User: The target is a KTSC domain-containing protein.

Target sequence: MPSSVIRAWNYDEAEQRLDVTFVSGKRYSYHEVPPPVAEGMREAFSKGSYFNRRIRDHFAFTEHRRRTSLAE

Starting binder: MSERERLLMHDAGATLYTEFVHAGPNVEDRKEIARITMAYMKLFGAKSAREFFSGLSEKEADEAVRLFDEAVRLMQ

Co-folded model of the target and the binder:
């Protein structure tokens, strides 16, 4: 049983990019995320609440499709 | 519900609200997120969407409930 609806996340410090996979399977990359903000994700008791407050709508993002529009 | 379970439910609610926001007007995405929300509501024993999203601010909880209810209506 996942304890969080955020299935997985990873921060690439060199690129300042936060990659997130939600339990839905949808994947997003958040750009220009400062290291202190990403450190807040590691420290947060409720990562979902932290994300909603500090990351959603604060950084540009790219959505990645699980399946590119039919196996091209 | 124990205090720990309530905190986990609030975490799930905030996260699924974020997914609703990211889906924007995409109907198929909203329907999928609503299905997942219903599964988590069952998991936590929430009696309503309002309870499930109760960890959000009042304004965000109102919006989350509205988006959830609309998505559920579209499944029918």
């Amino acid at each position: 049983m996942p304890s969080s609806v955020i299935r997985a996340w990873n921060y690439d410090e060199a690129e300042q990019r936060l990659d997130v996979t939600f339990v839905s399977g949808k994947r997003y990359s958040y750009h220009e995320v400062p290291p202190p903000v990403a450190e807040g994700m590691r420290e947060a008791f409720s990562k979902g609440s932290y994300f909603n407050r500090r990351i959603r709508d604060h950084f540009a993002f790219t959505e990645h499709r699980r399946r590119t529009s039919l196996a091209e | 519900m124990s205090e720990r379970e309530r905190l986990l439910m609030h975490d799930a609610g905030a996260t699924l609200y974020t997914e609703f926001v990211h889906a924007g007007p995409n109907v198929e995405d909203r329907k999928e997120i609503a299905r997942i929300t219903m599964a988590y509501m069952k998991l936590f024993g929430a009696k309503s969407a309002r309870e499930f999203f109760s960890g959000l601010s009042e304004k965000e909880a109102d919006e989350a409930v509205r988006l959830f209810d609309e998505a559920v209506r579209l499944m029918q």

All structures and outcomes here are computed predictions, with no binding measured.

What does changing the binder's Ala61 to Arg do?

Advisor: Predicted affinity is about the same. Neither side chain at this helix 4 position keeps contact with the target, and the starting design remains the incumbent, the base for further substitutions.

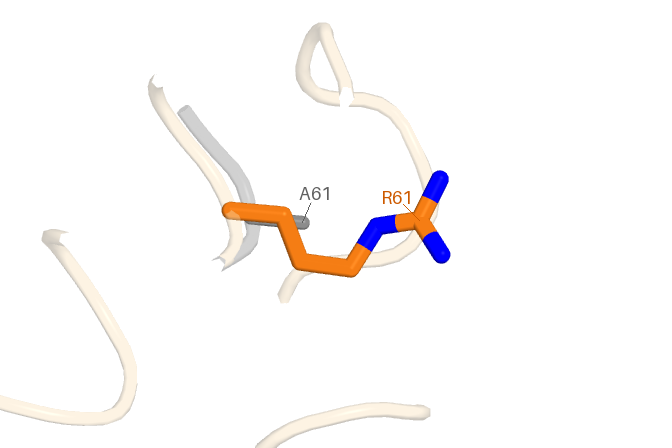
Ala61 to Arg, with the old side chain gray and the new orange; target residues, blue when present, are too distant to appear. Throughout, dashed lines are the polar contacts of just the one model drawn; some don't hold up in repeat predictions, and the text doesn't count them.

User: What about Ile36 to Leu with Leu43 to Val?

Advisor: The design roughly ties the incumbent in silico and is not kept. In helix 2, Leu36 rests against target Ser24 as isoleucine does, while Val43 loses leucine's contact with target Met1, which seems dispensable here.

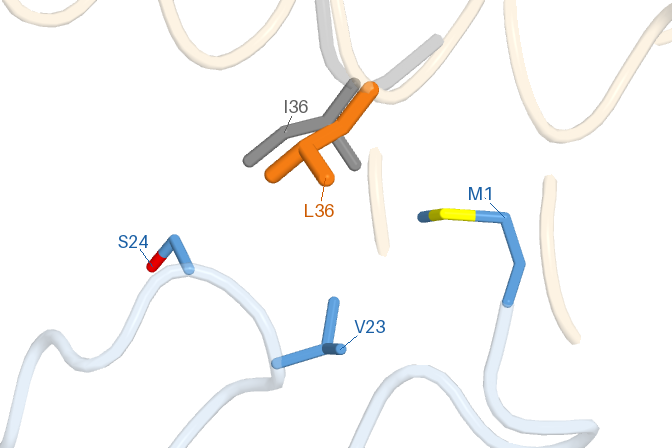
Ile36 to Leu, near target Met1, Val23 and Ser24.

User: And Glu19 to Asp?

Advisor: Predicted affinity falls. Either acid at this helix 1 position touches target Phe22 and hydrogen-bonds to target Ser24, and binder Thr15 gains contact with target Ile6. The contacts don't explain the drop, though the shorter aspartate may bond with poorer geometry.

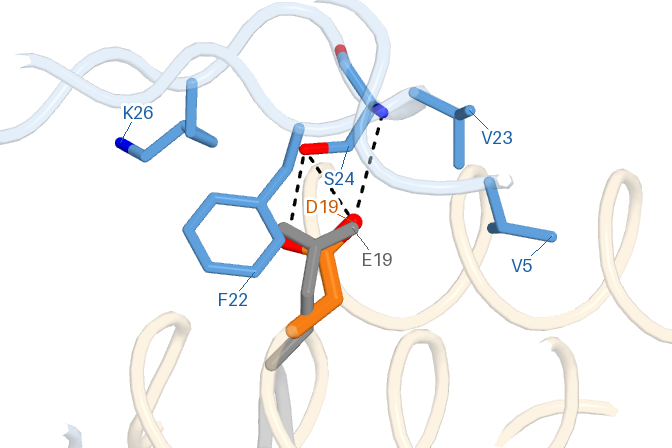
Glu19 to Asp, beside target Phe22 and Ser24.

User: How about Asp11 to Leu with Glu19 to Trp?

Advisor: This is expected to be a far weaker binder, with no reliable placement on the target. In the incumbent, Asp11 in helix 1 hydrogen-bonds to target Ser46 and the backbone of target Lys47 and Gly48. Leucine's side chain cannot do that, and tryptophan may crowd target Ser24, but their effects are not separated.

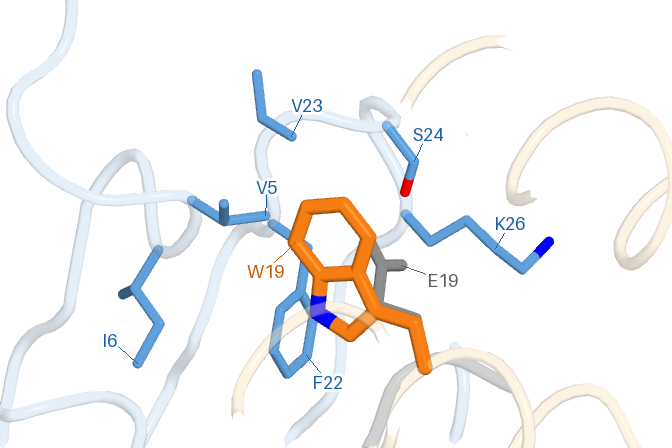
Glu19 to Trp, overlaid on the incumbent's pose near target Phe22 and Ser24.

User: What does Leu8 to Glu do?

Advisor: Predicted affinity hardly moves, so leucine stays. In helix 1, Leu8 has no lasting target contact, and glutamate only grazes target Met1.

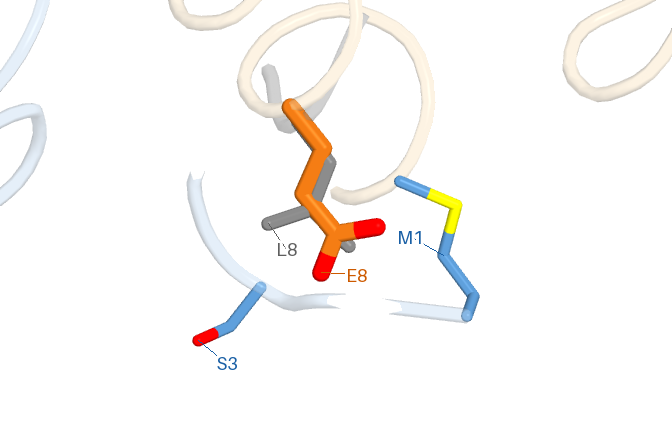
Leu8 to Glu, with target Met1 and Ser3.

User: And Asp11 to Thr?

Advisor: It underperforms the incumbent in silico. Threonine keeps the hydrogen bond to target Ser46 but loses those to the backbone of target Lys47 and Gly48. Backbone amides suit a carboxylate, which a hydroxyl probably cannot replace, even though binder Tyr40 gains a bond to the backbone of target Pro2.

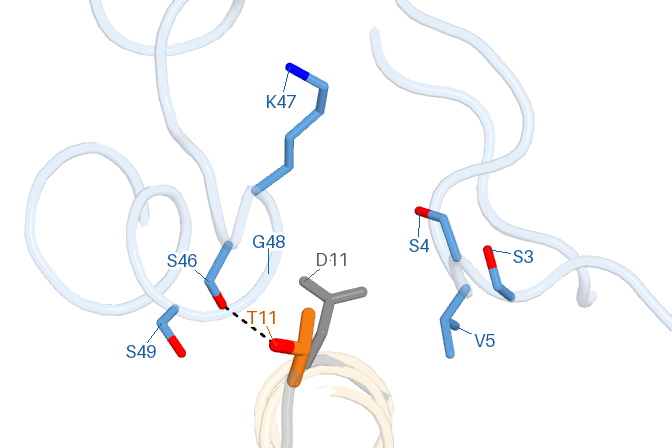
Asp11 to Thr, facing target Ser46, Lys47 and Gly48.

User: What about Asp11 to Pro?

Advisor: This substitution is expected to reduce affinity. Proline merely brushes target Ser46 and makes none of aspartate's hydrogen bonds. It may also strain helix 1.

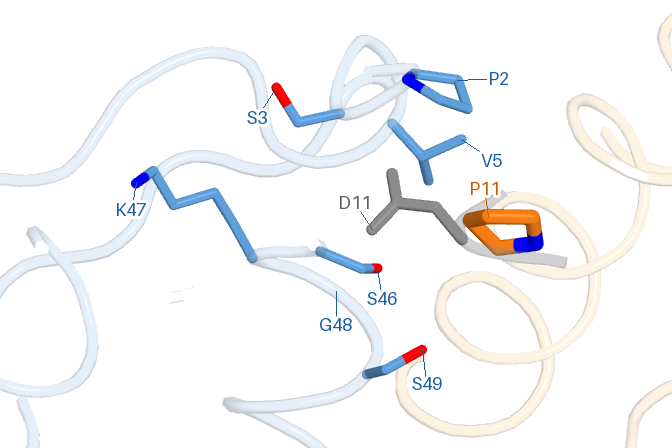
Asp11 to Pro, near target Ser46, Lys47 and Gly48.

User: How does Glu19 to Gln with Tyr40 to Phe fare?

Advisor: Predicted affinity is lower. Gln19 retains the contacts with target Phe22 and Ser24, and Phe40 in helix 2 touches target Ser4 as well as Val5. Binder Asp11 and Leu43 lose their packing against target Ser46 and Met1, respectively. Either the missing charge or the missing hydroxyl could be responsible.

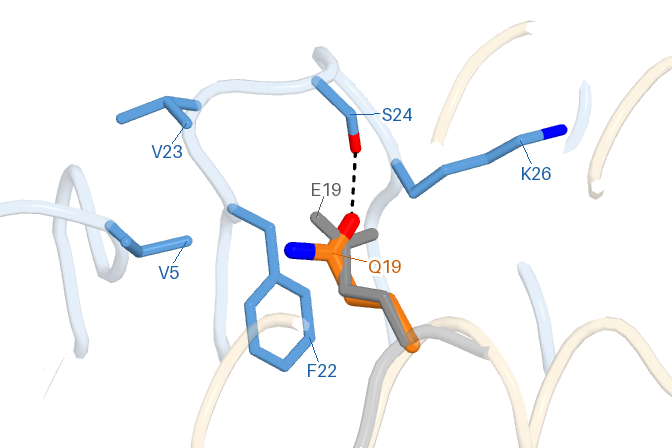
Glu19 to Gln, beside target Phe22 and Ser24.

User: And Ala14 to Thr with Thr18 to Met?

Advisor: Predicted affinity falls sharply, and no dependable complex emerges. In the incumbent's helix 1, Ala14 lies against target Asn52, while Thr18 hydrogen-bonds to it and nestles among target Phe22, Phe51 and Arg56. Larger side chains may not fit, and methionine lacks the hydroxyl, but neither substitution is isolated.

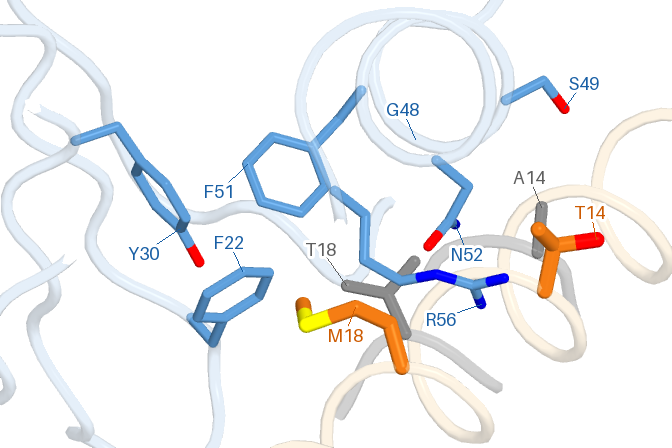
Thr18 to Met and Ala14 to Thr, among target Phe22, Phe51, Asn52 and Arg56.

User: What about Thr15 to Ala with Leu43 to Lys?

Advisor: This design outperforms the incumbent in silico by a wide margin and replaces it. Ala15 in helix 1 keeps threonine's contact with target Val5 but not Phe22, and Lys43 gives up target Met1. Binder Leu8 now meets that methionine, while binder Asp11 shifts its packing from target Ser46 to Ser3, gaining a hydrogen bond there. A smaller residue 15 may let the helix settle better, though the gain belongs to the pair.

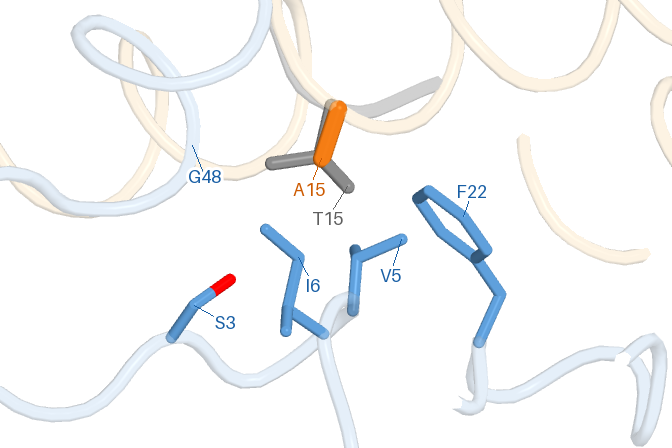
Thr15 to Ala, with target Ser3, Val5 and Phe22.

User: How about Asp11 to Glu with Thr18 to Lys?

Advisor: Predicted affinity is far below the new incumbent's, and the binder's position is uncertain. Glutamate may be too long for aspartate's bonds to target Ser3 and the Ser46 to Gly48 stretch, while lysine would bring bulk and positive charge near target Arg56. Either could account for the loss.

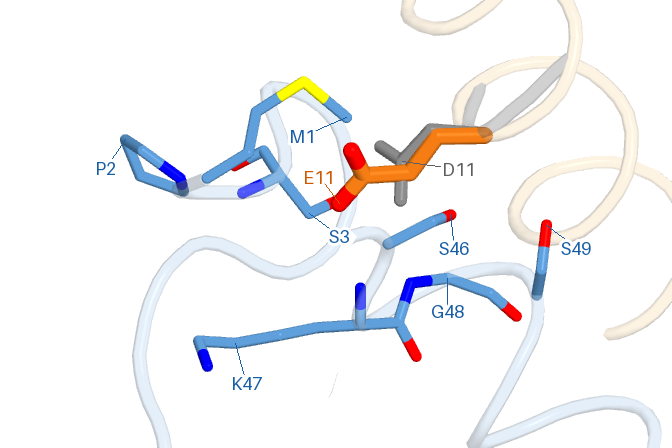
Asp11 to Glu, overlaid on the incumbent's pose near target Ser3, Ser46 and Gly48.

User: And Asp11 to Leu alone?

Advisor: It is expected to reduce affinity greatly, leaving no trustworthy bound arrangement. This substitution is thus enough to disrupt the modelled interface, probably because it puts a hydrocarbon among target groups that need hydrogen-bond partners.

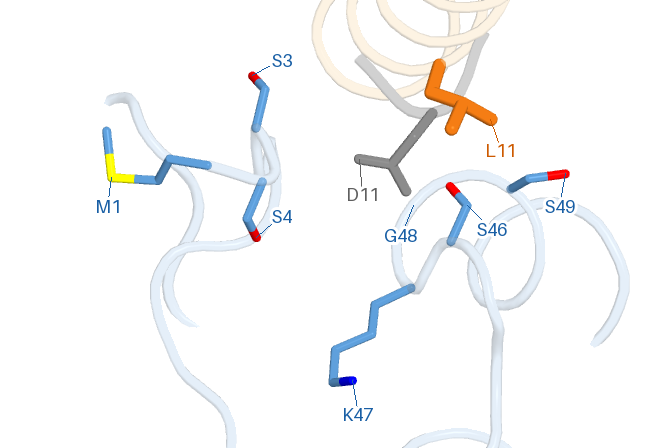
Asp11 to Leu, with target Ser3, Ser46, Lys47 and Gly48.

User: What does Glu19 to Asn with Leu56 to Tyr do?

Advisor: The design underperforms badly in silico. Asn19 still touches target Phe22 but loses the bond to target Ser24, and Tyr56, in a binder loop, loses leucine's faint contact with target Asn52. Binder Asp11 also parts from target Ser3. Insufficient reach at position 19 would fit the aspartate result, though Tyr56 may contribute.

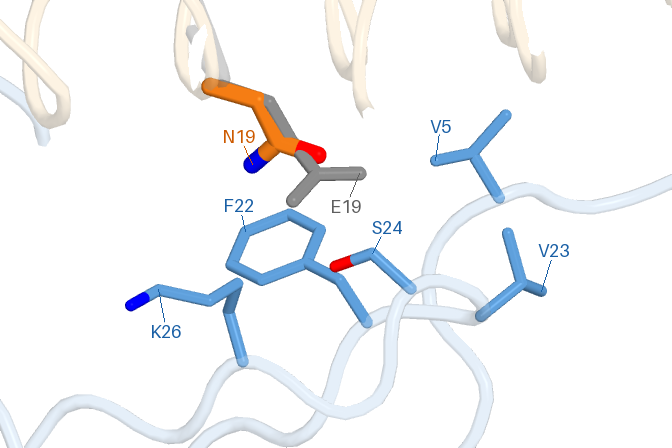
Glu19 to Asn, near target Phe22 and Ser24.

User: What about Leu8 to Glu on this incumbent?

Advisor: Predicted affinity rises, and this design becomes the incumbent. Glu8 lies against target Met1 as leucine does, and binder Arg4 joins in. Glutamate may steady Arg4, a helical turn away. The substitution's earlier neutrality suggests that it helps only once position 8 sits against that methionine.

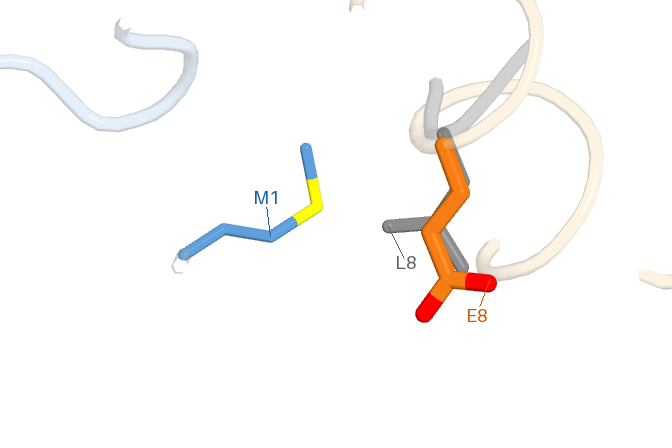
Leu8 to Glu, beside target Met1.

User: And Leu7 to Asp with His22 to Lys?

Advisor: A much weaker binder is expected. In helix 1, Asp7 keeps target Phe45 but loses target Met1, which also leaves binder Arg4, Glu8 and Asp11. Lys22 still touches target Tyr28 and Phe61 and hydrogen-bonds to target Tyr30, but lacks histidine's packing against that ring. Both substitutions put charge against largely nonpolar surfaces, so either may be costly.

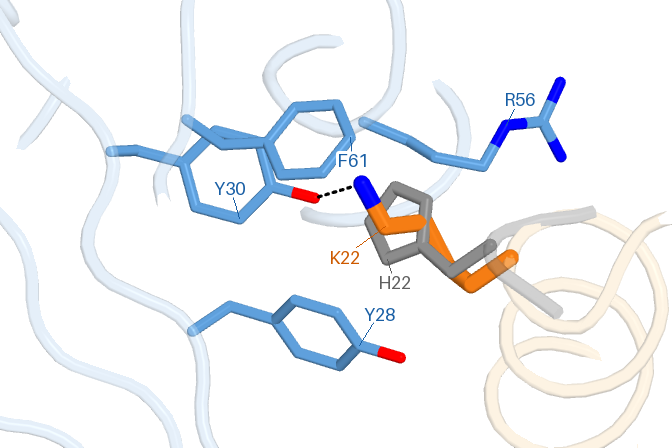
His22 to Lys, among target Tyr28, Tyr30 and Phe61.

User: How does Ala15 to Thr with Arg30 to Gln fare?

Advisor: Predicted affinity is lower. Thr15 touches target Ile6 and Phe22 as well as Val5, but binder Asp11 loses its bond to the target's Lys47 backbone, and binder Thr18 loses target Phe22. Neither residue at position 30, in helix 2, engages the target, which suggests, without proof, that bulk at 15 displaces its neighbors.

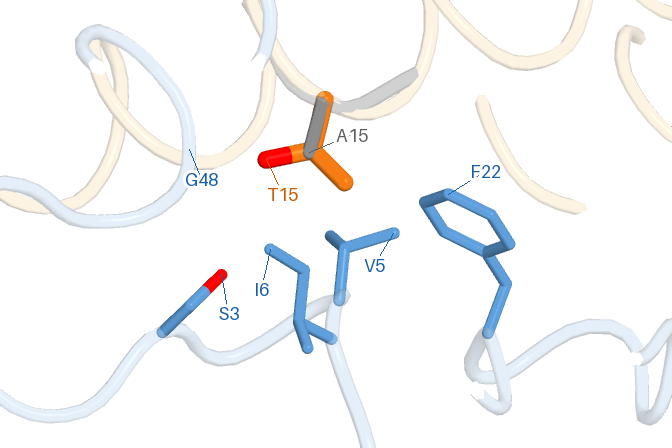
Ala15 to Thr, with target Val5, Ile6 and Phe22.

User: What about Leu7 to Glu with Tyr40 to Ala?

Advisor: Predicted affinity falls steeply. Glu7 retains target Phe45 but not Met1. The incumbent's Tyr40 leans on target Ser4 and Val5 and hydrogen-bonds to that serine's backbone, all of which alanine loses. Both substitutions plausibly loosen the hold on the target's N-terminal loop.

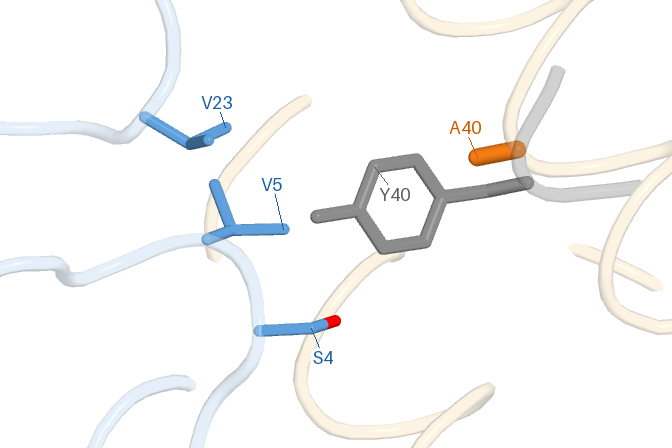
Tyr40 to Ala, near target Ser4 and Val5.

User: And His10 to Tyr?

Advisor: Predicted affinity is essentially unchanged, so histidine stays. Either ring at this helix 1 position only skims target Ser49.

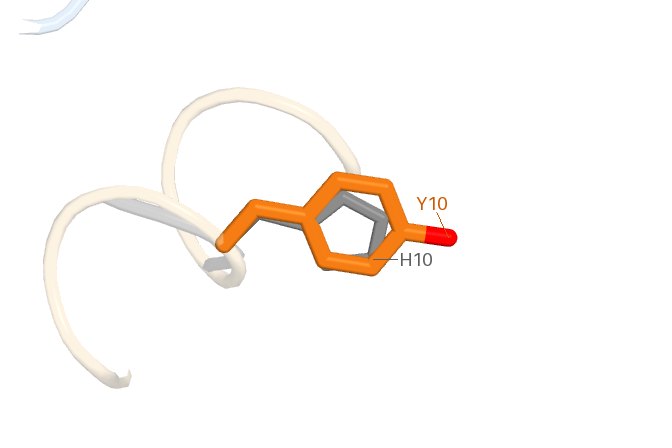
His10 to Tyr, with no target residue near enough to show.

User: How about Ala12 to Val with Asp29 to Glu?

Advisor: The design greatly underperforms the incumbent in silico. In helix 1, Val12 presses against target Val5, which alanine only grazes. In helix 2, Glu29 keeps the salt bridge to target Lys26, loses that to target Arg65 and remains near the like-charged target Glu63. Binder Arg4, Glu8 and Asp11 lose target Met1. Crowding at 12, poorer charge pairing at 29 or both could explain it.

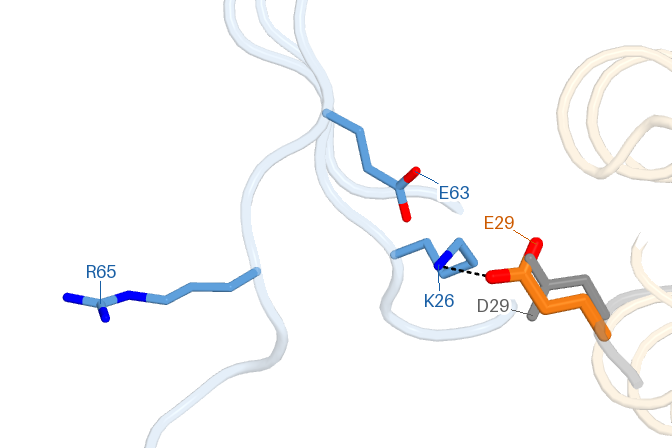
Asp29 to Glu, with target Lys26, Glu63 and Arg65.

User: Which design is best overall?

Advisor: The incumbent, carrying Leu8 to Glu, Thr15 to Ala and Leu43 to Lys, is expected to be a far stronger binder than the start, and its interface is modelled with confidence.

Its sequence: MSERERLEMHDAGAALYTEFVHAGPNVEDRKEIARITMAYMKKFGAKSAREFFSGLSEKEADEAVRLFDEAVRLMQ

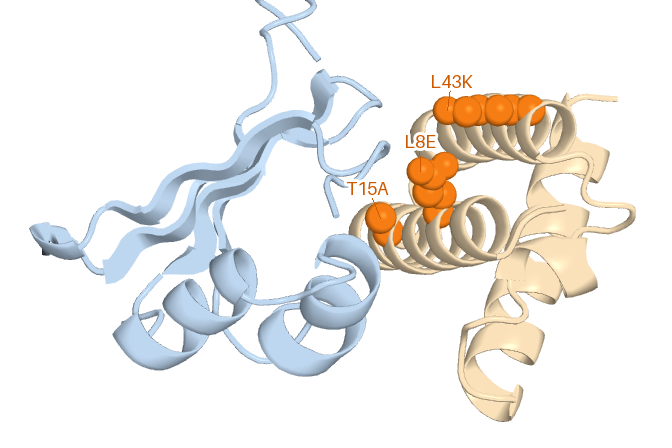
The whole complex, with the target pale blue, the binder pale orange and the substituted Glu8, Ala15 and Lys43 as orange spheres.

User: What does this target want from a binder?

Advisor: The predictions favor a helix with closely fitted polar side chains. The clearest case is binder Asp11, bonding to target Ser3, Ser46 and the backbone of Lys47 and Gly48: threonine, proline and leucine each lower predicted affinity. Position 19 favors glutamate over the shorter aspartate beside target Phe22 and Ser24.

Paired substitutions suggest, less firmly, small residues at binder positions 12, 14 and 15, threonine at 18 for target Asn52, and histidine at 22 among the target's aromatic rings. Binder Leu7 and Tyr40 appear to hold the target's N-terminal loop, helped by Glu8 once Ala15 and Lys43 are present. Binder Asp29 pairs with target Lys26 and Arg65, and the untested binder Glu60 with target Arg56.

The predictions argue against removing Asp11's carboxylate or shortening Glu19, and more tentatively against adding bulk along the close-fitting face of helix 1, an acid at 7, or lysine at 18 or 22.